# Replacements in a nanobody against a Brevundimonas protein

The target was a polymerase beta nucleotidyltransferase domain-containing protein from Brevundimonas.

Target sequence: MRRAIALTRLRHLEPTLRGQGVDHLYLFGSVARDEARATSDVDVAFDVRPGASFDAFDQGRICLDLAEALGVSAVDFVERRTFSPRFAREVEPELLRVF

Starting nanobody, numbered sequentially: QVQLVESGGGLVQAGGTLKLSCAASGSISGLFAMAWYRQAPGKQRELVASIRIDGIIDYADSVKGRFTISKDNAENTLYLRMNSLKPEDTAVYYCKAGLPRGGLFYEYWGQGTQVTVSS

In silico complex, binder last:
Amino acid sequence: MRRAIALTRLRHLEPTLRGQGVDHLYLFGSVARDEARATSDVDVAFDVRPGASFDAFDQGRICLDLAEALGVSAVDFVERRTFSPRFAREVEPELLRVF
Amino acid sequence: QVQLVESGGGLVQAGGTLKLSCAASGSISGLFAMAWYRQAPGKQRELVASIRIDGIIDYADSVKGRFTISKDNAENTLYLRMNSLKPEDTAVYYCKAGLPRGGLFYEYWGQGTQVTVSS
Repeated sequence: MRRAIALTRLRHLEPTLRGQGVDHLYLFGSVARDEARATSDVDVAFDVRPGASFDAFDQGRICLDLAEALGVSAVDFVERRTFSPRFAREVEPELLRVF
Repeated sequence: QVQLVESGGGLVQAGGTLKLSCAASGSISGLFAMAWYRQAPGKQRELVASIRIDGIIDYADSVKGRFTISKDNAENTLYLRMNSLKPEDTAVYYCKAGLPRGGLFYEYWGQGTQVTVSS
């Protein structure tokens, strides 16, 4: 999937995702670098709004909704606060803010 | 079809310990997450603890350090060990499971088990 297409589709979901407790959404990985192949997963990171009720089941539902909206078989939907320090150092420089 | 059966609730004095179990059965291949919720009379159901397929565990602030969630993957049984129980922990405790299937995300609830903590 091309970076510009992923950004456009993800941005259309902003009102829905905010209503579900997502404060910020980011694209990372090969799609964010515009280096994705047809079989590449889409890597998405998020922040939860302070005080929002957000649990593992919200995460699971949103992950499936993102895959459908992007037209891909799998989306890696990961909360930024769970990044290990090593992973954060590698990924945070390439994060593209969707909203 | 997924069935969740909770057990282990009961009456206990403040400071006591209980261990809850939730046995999952039926079409349970591919469970994504399981959790314990509780609901006290007149209150909304609230998350107590959850465990994701990737092993990440979350606890409500009110139970951190006192409750431990765990899962036996071989028996598909979820546990909640509750130590240092307080009267405010009195509630019906519910098991919840989430399962992706056919592009949809299904959620299942158990019938609940009563925990009563007396002062």

All structures and binding effects were predicted from computer-generated interfaces, not measured.

## 1. I56Q

The I56Q variant was predicted to bind about as tightly as the parent sequence. In the binder's CDR2, isoleucine had rested against target T82, which glutamine only grazed. That contact apparently contributed little, and I56 was retained.

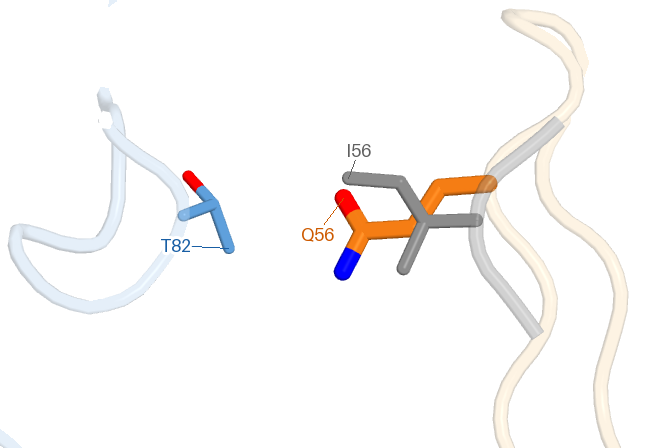
I56Q beside target T82, with the old side chain in gray, the new one in orange and target residues in blue. Only one of the repeated predictions is pictured each time, with dashes for its possible hydrogen bonds; the discussion ignores those that don't recur across predictions.

## 2. A35Y+G98M

A35Y+G98M appeared unfavorable to predicted binding. Binder A35 in CDR1 had contacted target F57, while G98 in CDR3 barely reached it. The variant could not be placed reliably and was dropped. Either larger side chain may have crowded the aromatic ring.

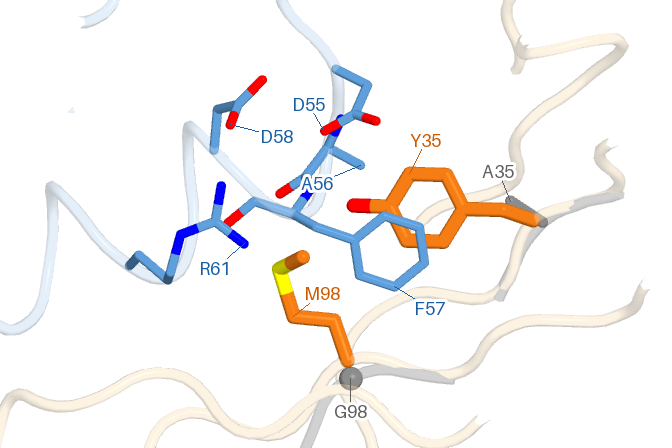
A35Y+G98M laid onto the earlier pose, near target F57 and its neighbors.

## 3. A35R

With A35R, predicted binding declined. Alanine's methyl group had met target F57, whereas the arginine variant had no dependable pose. This isolated replacement suggested that the site suited a small nonpolar side chain, and A35 stayed.

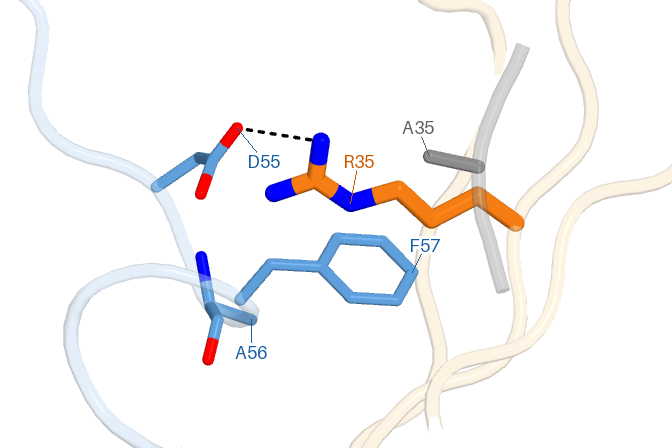
A35R with target D55, A56 and F57.

## 4. A33E+P100R

A33E+P100R was a weaker predicted binder than the parent sequence and was discarded. Binder A33 had lain against target F57, and P100 against target L64. The new arrangement was uncertain, but placing charges at two hydrophobic contacts was a plausible cost.

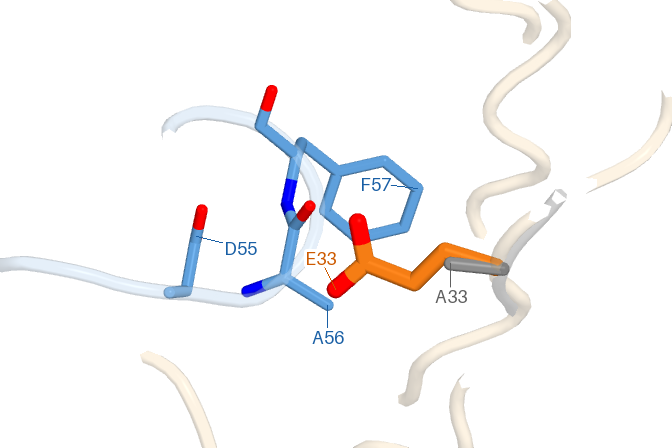
A33E laid onto the earlier pose, with target D55, A56 and F57.

## 5. F32W

Next to the parent sequence, the F32W variant was predicted to bind far better. Phenylalanine in CDR1 had covered target G60. Tryptophan kept that contact, reached target Q59 and formed a hydrogen bond to the backbone of target A56. Binder framework residue Y37 also gained contact with target F57.

Glycine leaves a helix surface open to a broad ring, and tryptophan offers an NH donor that phenylalanine lacks. Both features probably helped. This variant became the parent sequence.

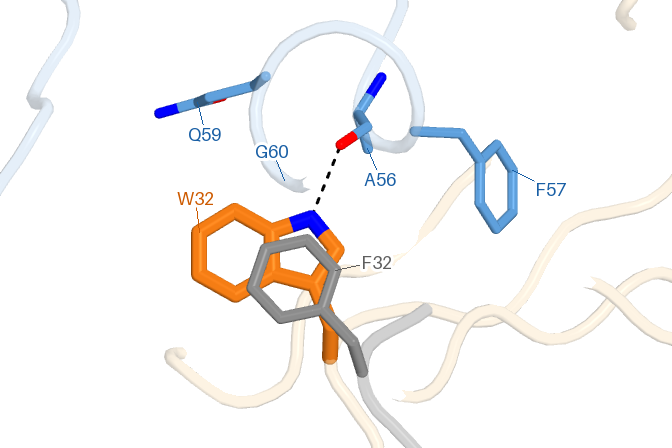
F32W with target A56, F57, Q59 and G60.

## 6. K96W+G98Y

K96W+G98Y was predicted to be strongly destabilizing for binding and was not kept. In CDR3, K96 had pressed against target F57, with G98 at the edge of contact. No credible pose emerged, possibly because the two aromatic side chains overfilled the space around F57.

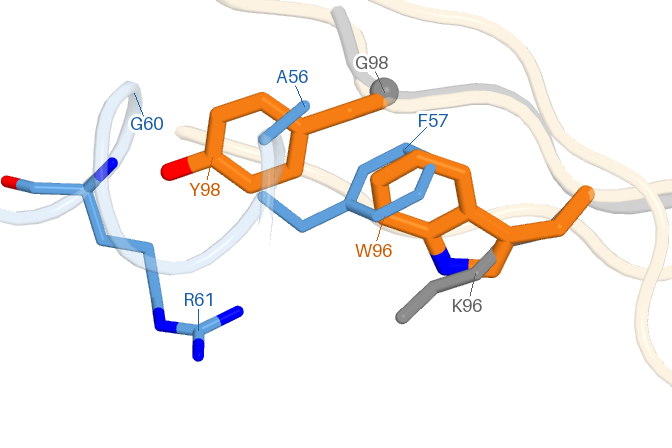
K96W+G98Y laid onto the earlier pose, with target A56, F57, G60 and R61.

## 7. I56V+G98L

The I56V+G98L variant was predicted to bind much more loosely than the parent sequence, which was retained. Binder I56 had contacted target T82 and G98 had skimmed target F57, but the new geometry was unresolved. Since position 56 had tolerated glutamine, added bulk at 98 was the likelier cause, though neither replacement was isolated.

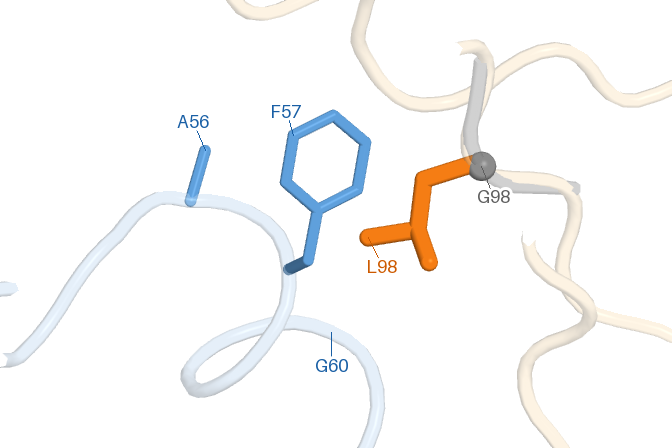
G98L laid onto the earlier pose, with target A56, F57 and G60.

## 8. P100A+L104R

P100A+L104R appeared favorable to predicted binding. In CDR3, alanine preserved proline's contact with target L64, while arginine, like the leucine before it, only brushed that residue. These contacts did not explain the gain, and neither replacement could be credited alone. Both entered the parent sequence.

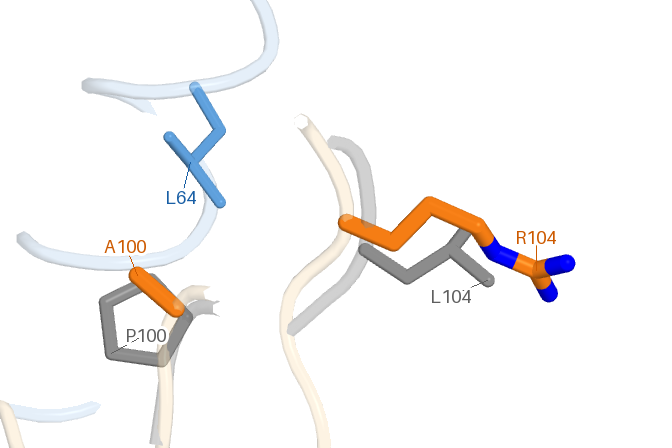
P100A+L104R beside target L64.

## 9. G98N

With G98N, predicted binding declined sharply. Binder G98 had scarcely touched target F57, yet this replacement alone left the complex without a reliable pose. The loop may have needed glycine's lack of a side chain or its backbone freedom, so G98 stayed.

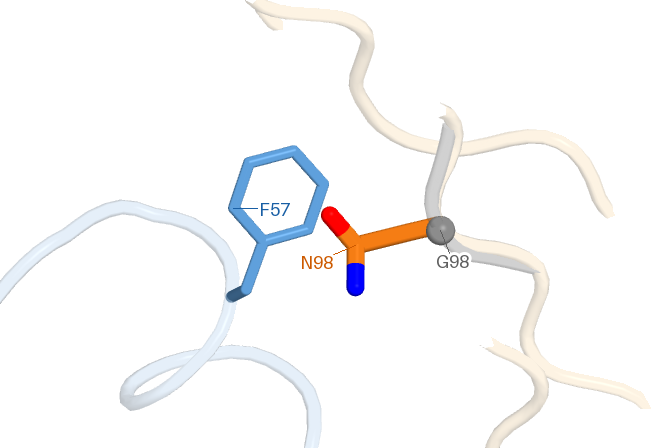
G98N laid onto the earlier pose, beside target F57.

## 10. A33G

A33G was a much weaker predicted binder than the parent sequence and was set aside. It removed the methyl group that had met target F57, and the binder's placement became uncertain. Lost hydrophobic contact or a more flexible backbone could have been responsible.

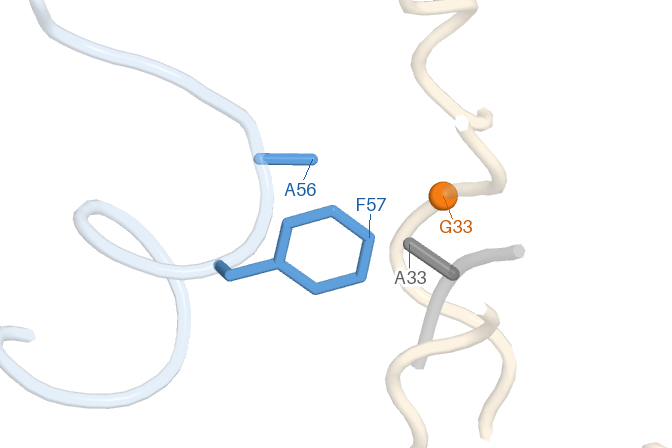
A33G with target A56 and F57.

## 11. I56T+F105Y

Next to the parent sequence, the I56T+F105Y variant was predicted to bind far worse and was dropped. Binder I56 had only grazed target T82 in this parent, whereas F105 in CDR3 had spanned target F57, G60, R61 and L64. No trustworthy pose was obtained. Burying tyrosine's hydroxyl may have been costly, although a contribution from threonine could not be excluded.

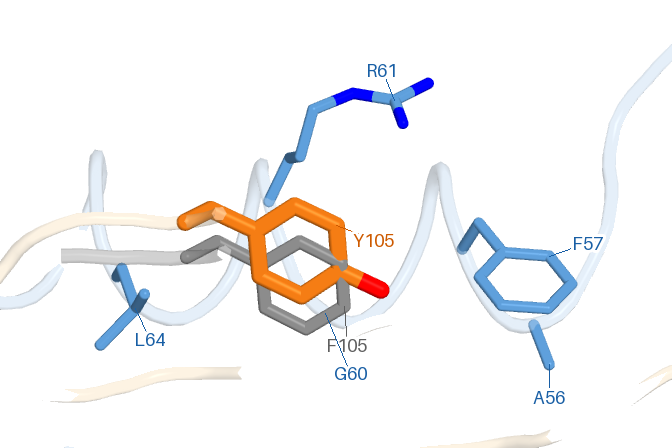
F105Y with target A56, F57, G60, R61 and L64.

## 12. A35P+A100S

A35P+A100S was predicted to destabilize binding severely and was not carried forward. The binder's alanines had contacted target F57 and L64, respectively, and the variant's pose was indeterminate. Proline may have distorted the strand at 35, or serine may have been too polar beside L64.

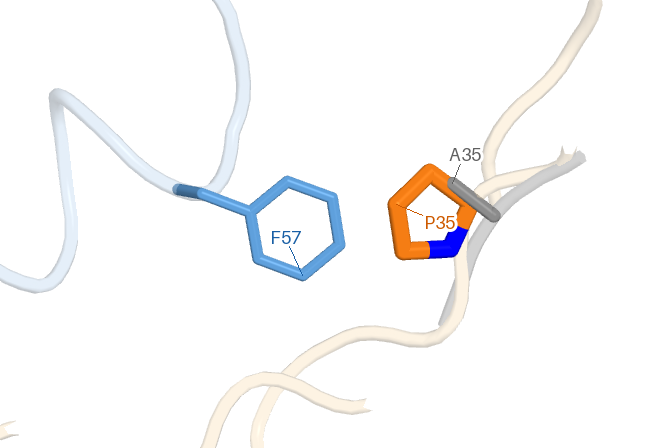
A35P laid onto the earlier pose, beside target F57.

## 13. S50R

The S50R variant was predicted to bind much less tightly than the parent sequence. Serine in CDR2 had made marginal contact with target A56, and the arginine variant could not be positioned with confidence. There was probably too little room for a long, charged side chain, and S50 was retained.

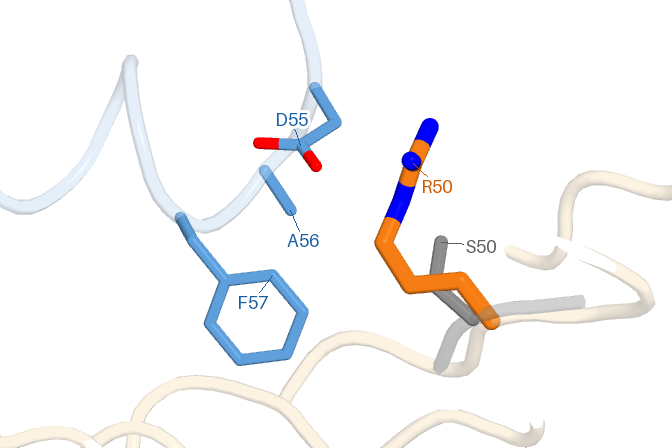
S50R with target D55, A56 and F57.

## 14. R52K+F105L

R52K+F105L appeared to favor predicted binding. In CDR2, lysine kept arginine's contact with target A56 but lost its hydrogen bond to target Q59. Leucine still met target F57, G60 and R61 but no longer reached L64.

The lost contacts did not account for the improvement, though the smaller side chains may have fitted with less strain. The pair joined the parent sequence with their individual effects unresolved.

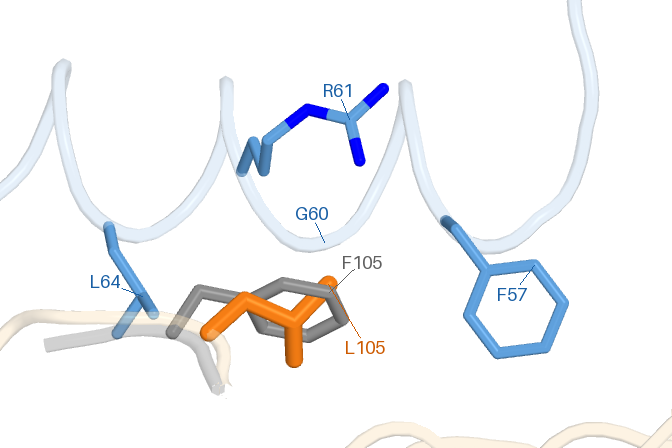
F105L with target F57, G60, R61 and L64.

## 15. A33Q+G98T

With A33Q+G98T, predicted binding fell steeply, and the parent sequence stood. Binder A33 had sat against target F57 and G98 had barely reached it, while the variant yielded no convincing pose. Larger, polar side chains may have fitted poorly at either position.

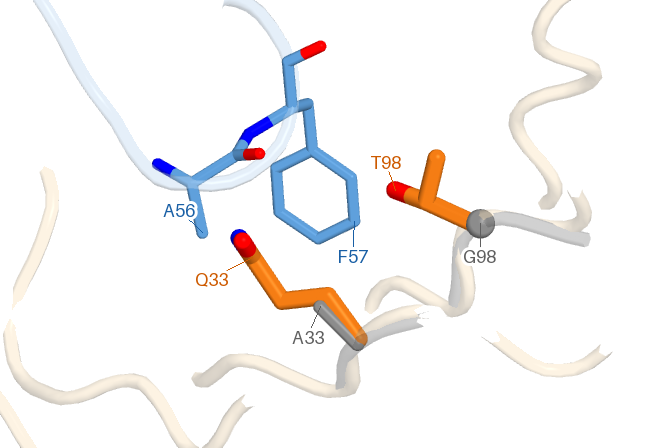
A33Q+G98T laid onto the earlier pose, with target A56 and F57.

## 16. G98A+L105F

G98A+L105F was a far weaker predicted binder than the parent sequence and was discarded. Alanine made fuller contact with target F57 than glycine had. Phenylalanine regained target L64 while keeping F57, G60 and R61.

The added contacts did not explain the decline. Even a methyl group at 98 may have strained the fit, but the return to phenylalanine could also have contributed.

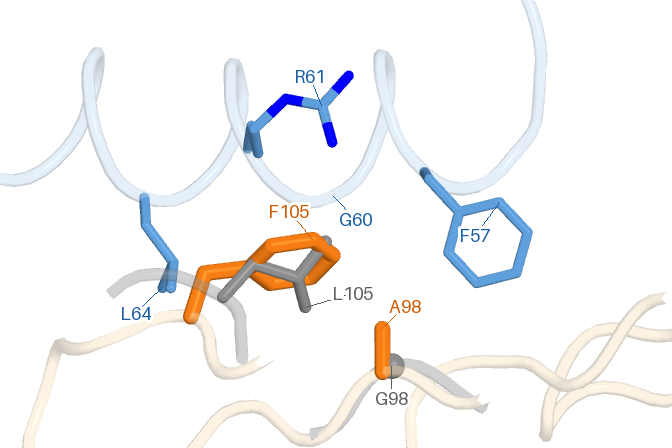
G98A+L105F with target F57, G60, R61 and L64.

## Final design and target preferences

The best design carried F32W+R52K+P100A+L104R+F105L. It was predicted to bind far better than the starting nanobody, with moderate confidence in the modelled interface.

Final sequence: QVQLVESGGGLVQAGGTLKLSCAASGSISGLWAMAWYRQAPGKQRELVASIKIDGIIDYADSVKGRFTISKDNAENTLYLRMNSLKPEDTAVYYCKAGLARGGRLYEYWGQGTQVTVSS

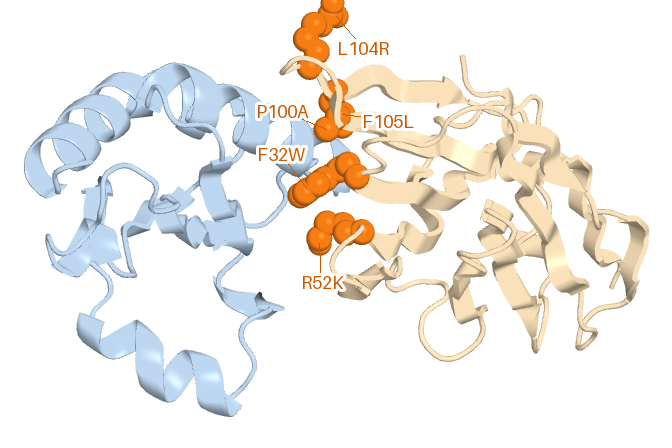
The final complex, with the target in pale blue, the binder in pale orange and side chains that differ from the start as orange spheres.

The predictions favored a close fit around target F57, supplied by binder A33, A35, Y37, K96 and L105. Alanine suited positions 33 and 35, and the single replacements A33G and A35R each lowered predicted binding. The clearest gain came from tryptophan at binder position 32, which covered target Q59 and G60 and hydrogen-bonded to the A56 backbone.

The favored design also placed hydrophobic leucine at 105, small nonpolar alanine at 100 against target L64, and lysine at 52 against target A56. It carried R104 as well, but all four residues arrived in pairs. Binder position 56, near target T82, accepted isoleucine or glutamine.

The polar anchors were a hydrogen bond from binder Y37 to target D55, and salt bridges from binder D58 to target R81 and binder E107 to target R61. These binder residues were never varied, so their importance remained untested.

The predictions argued against arginine at binder position 50, bulky or charged replacements around target F57, and replacing binder G98. Every variant that altered this glycine fared worse, although only G98N tested it alone. Overall, they favored preserving the small residues around F57 over simply adding contacts.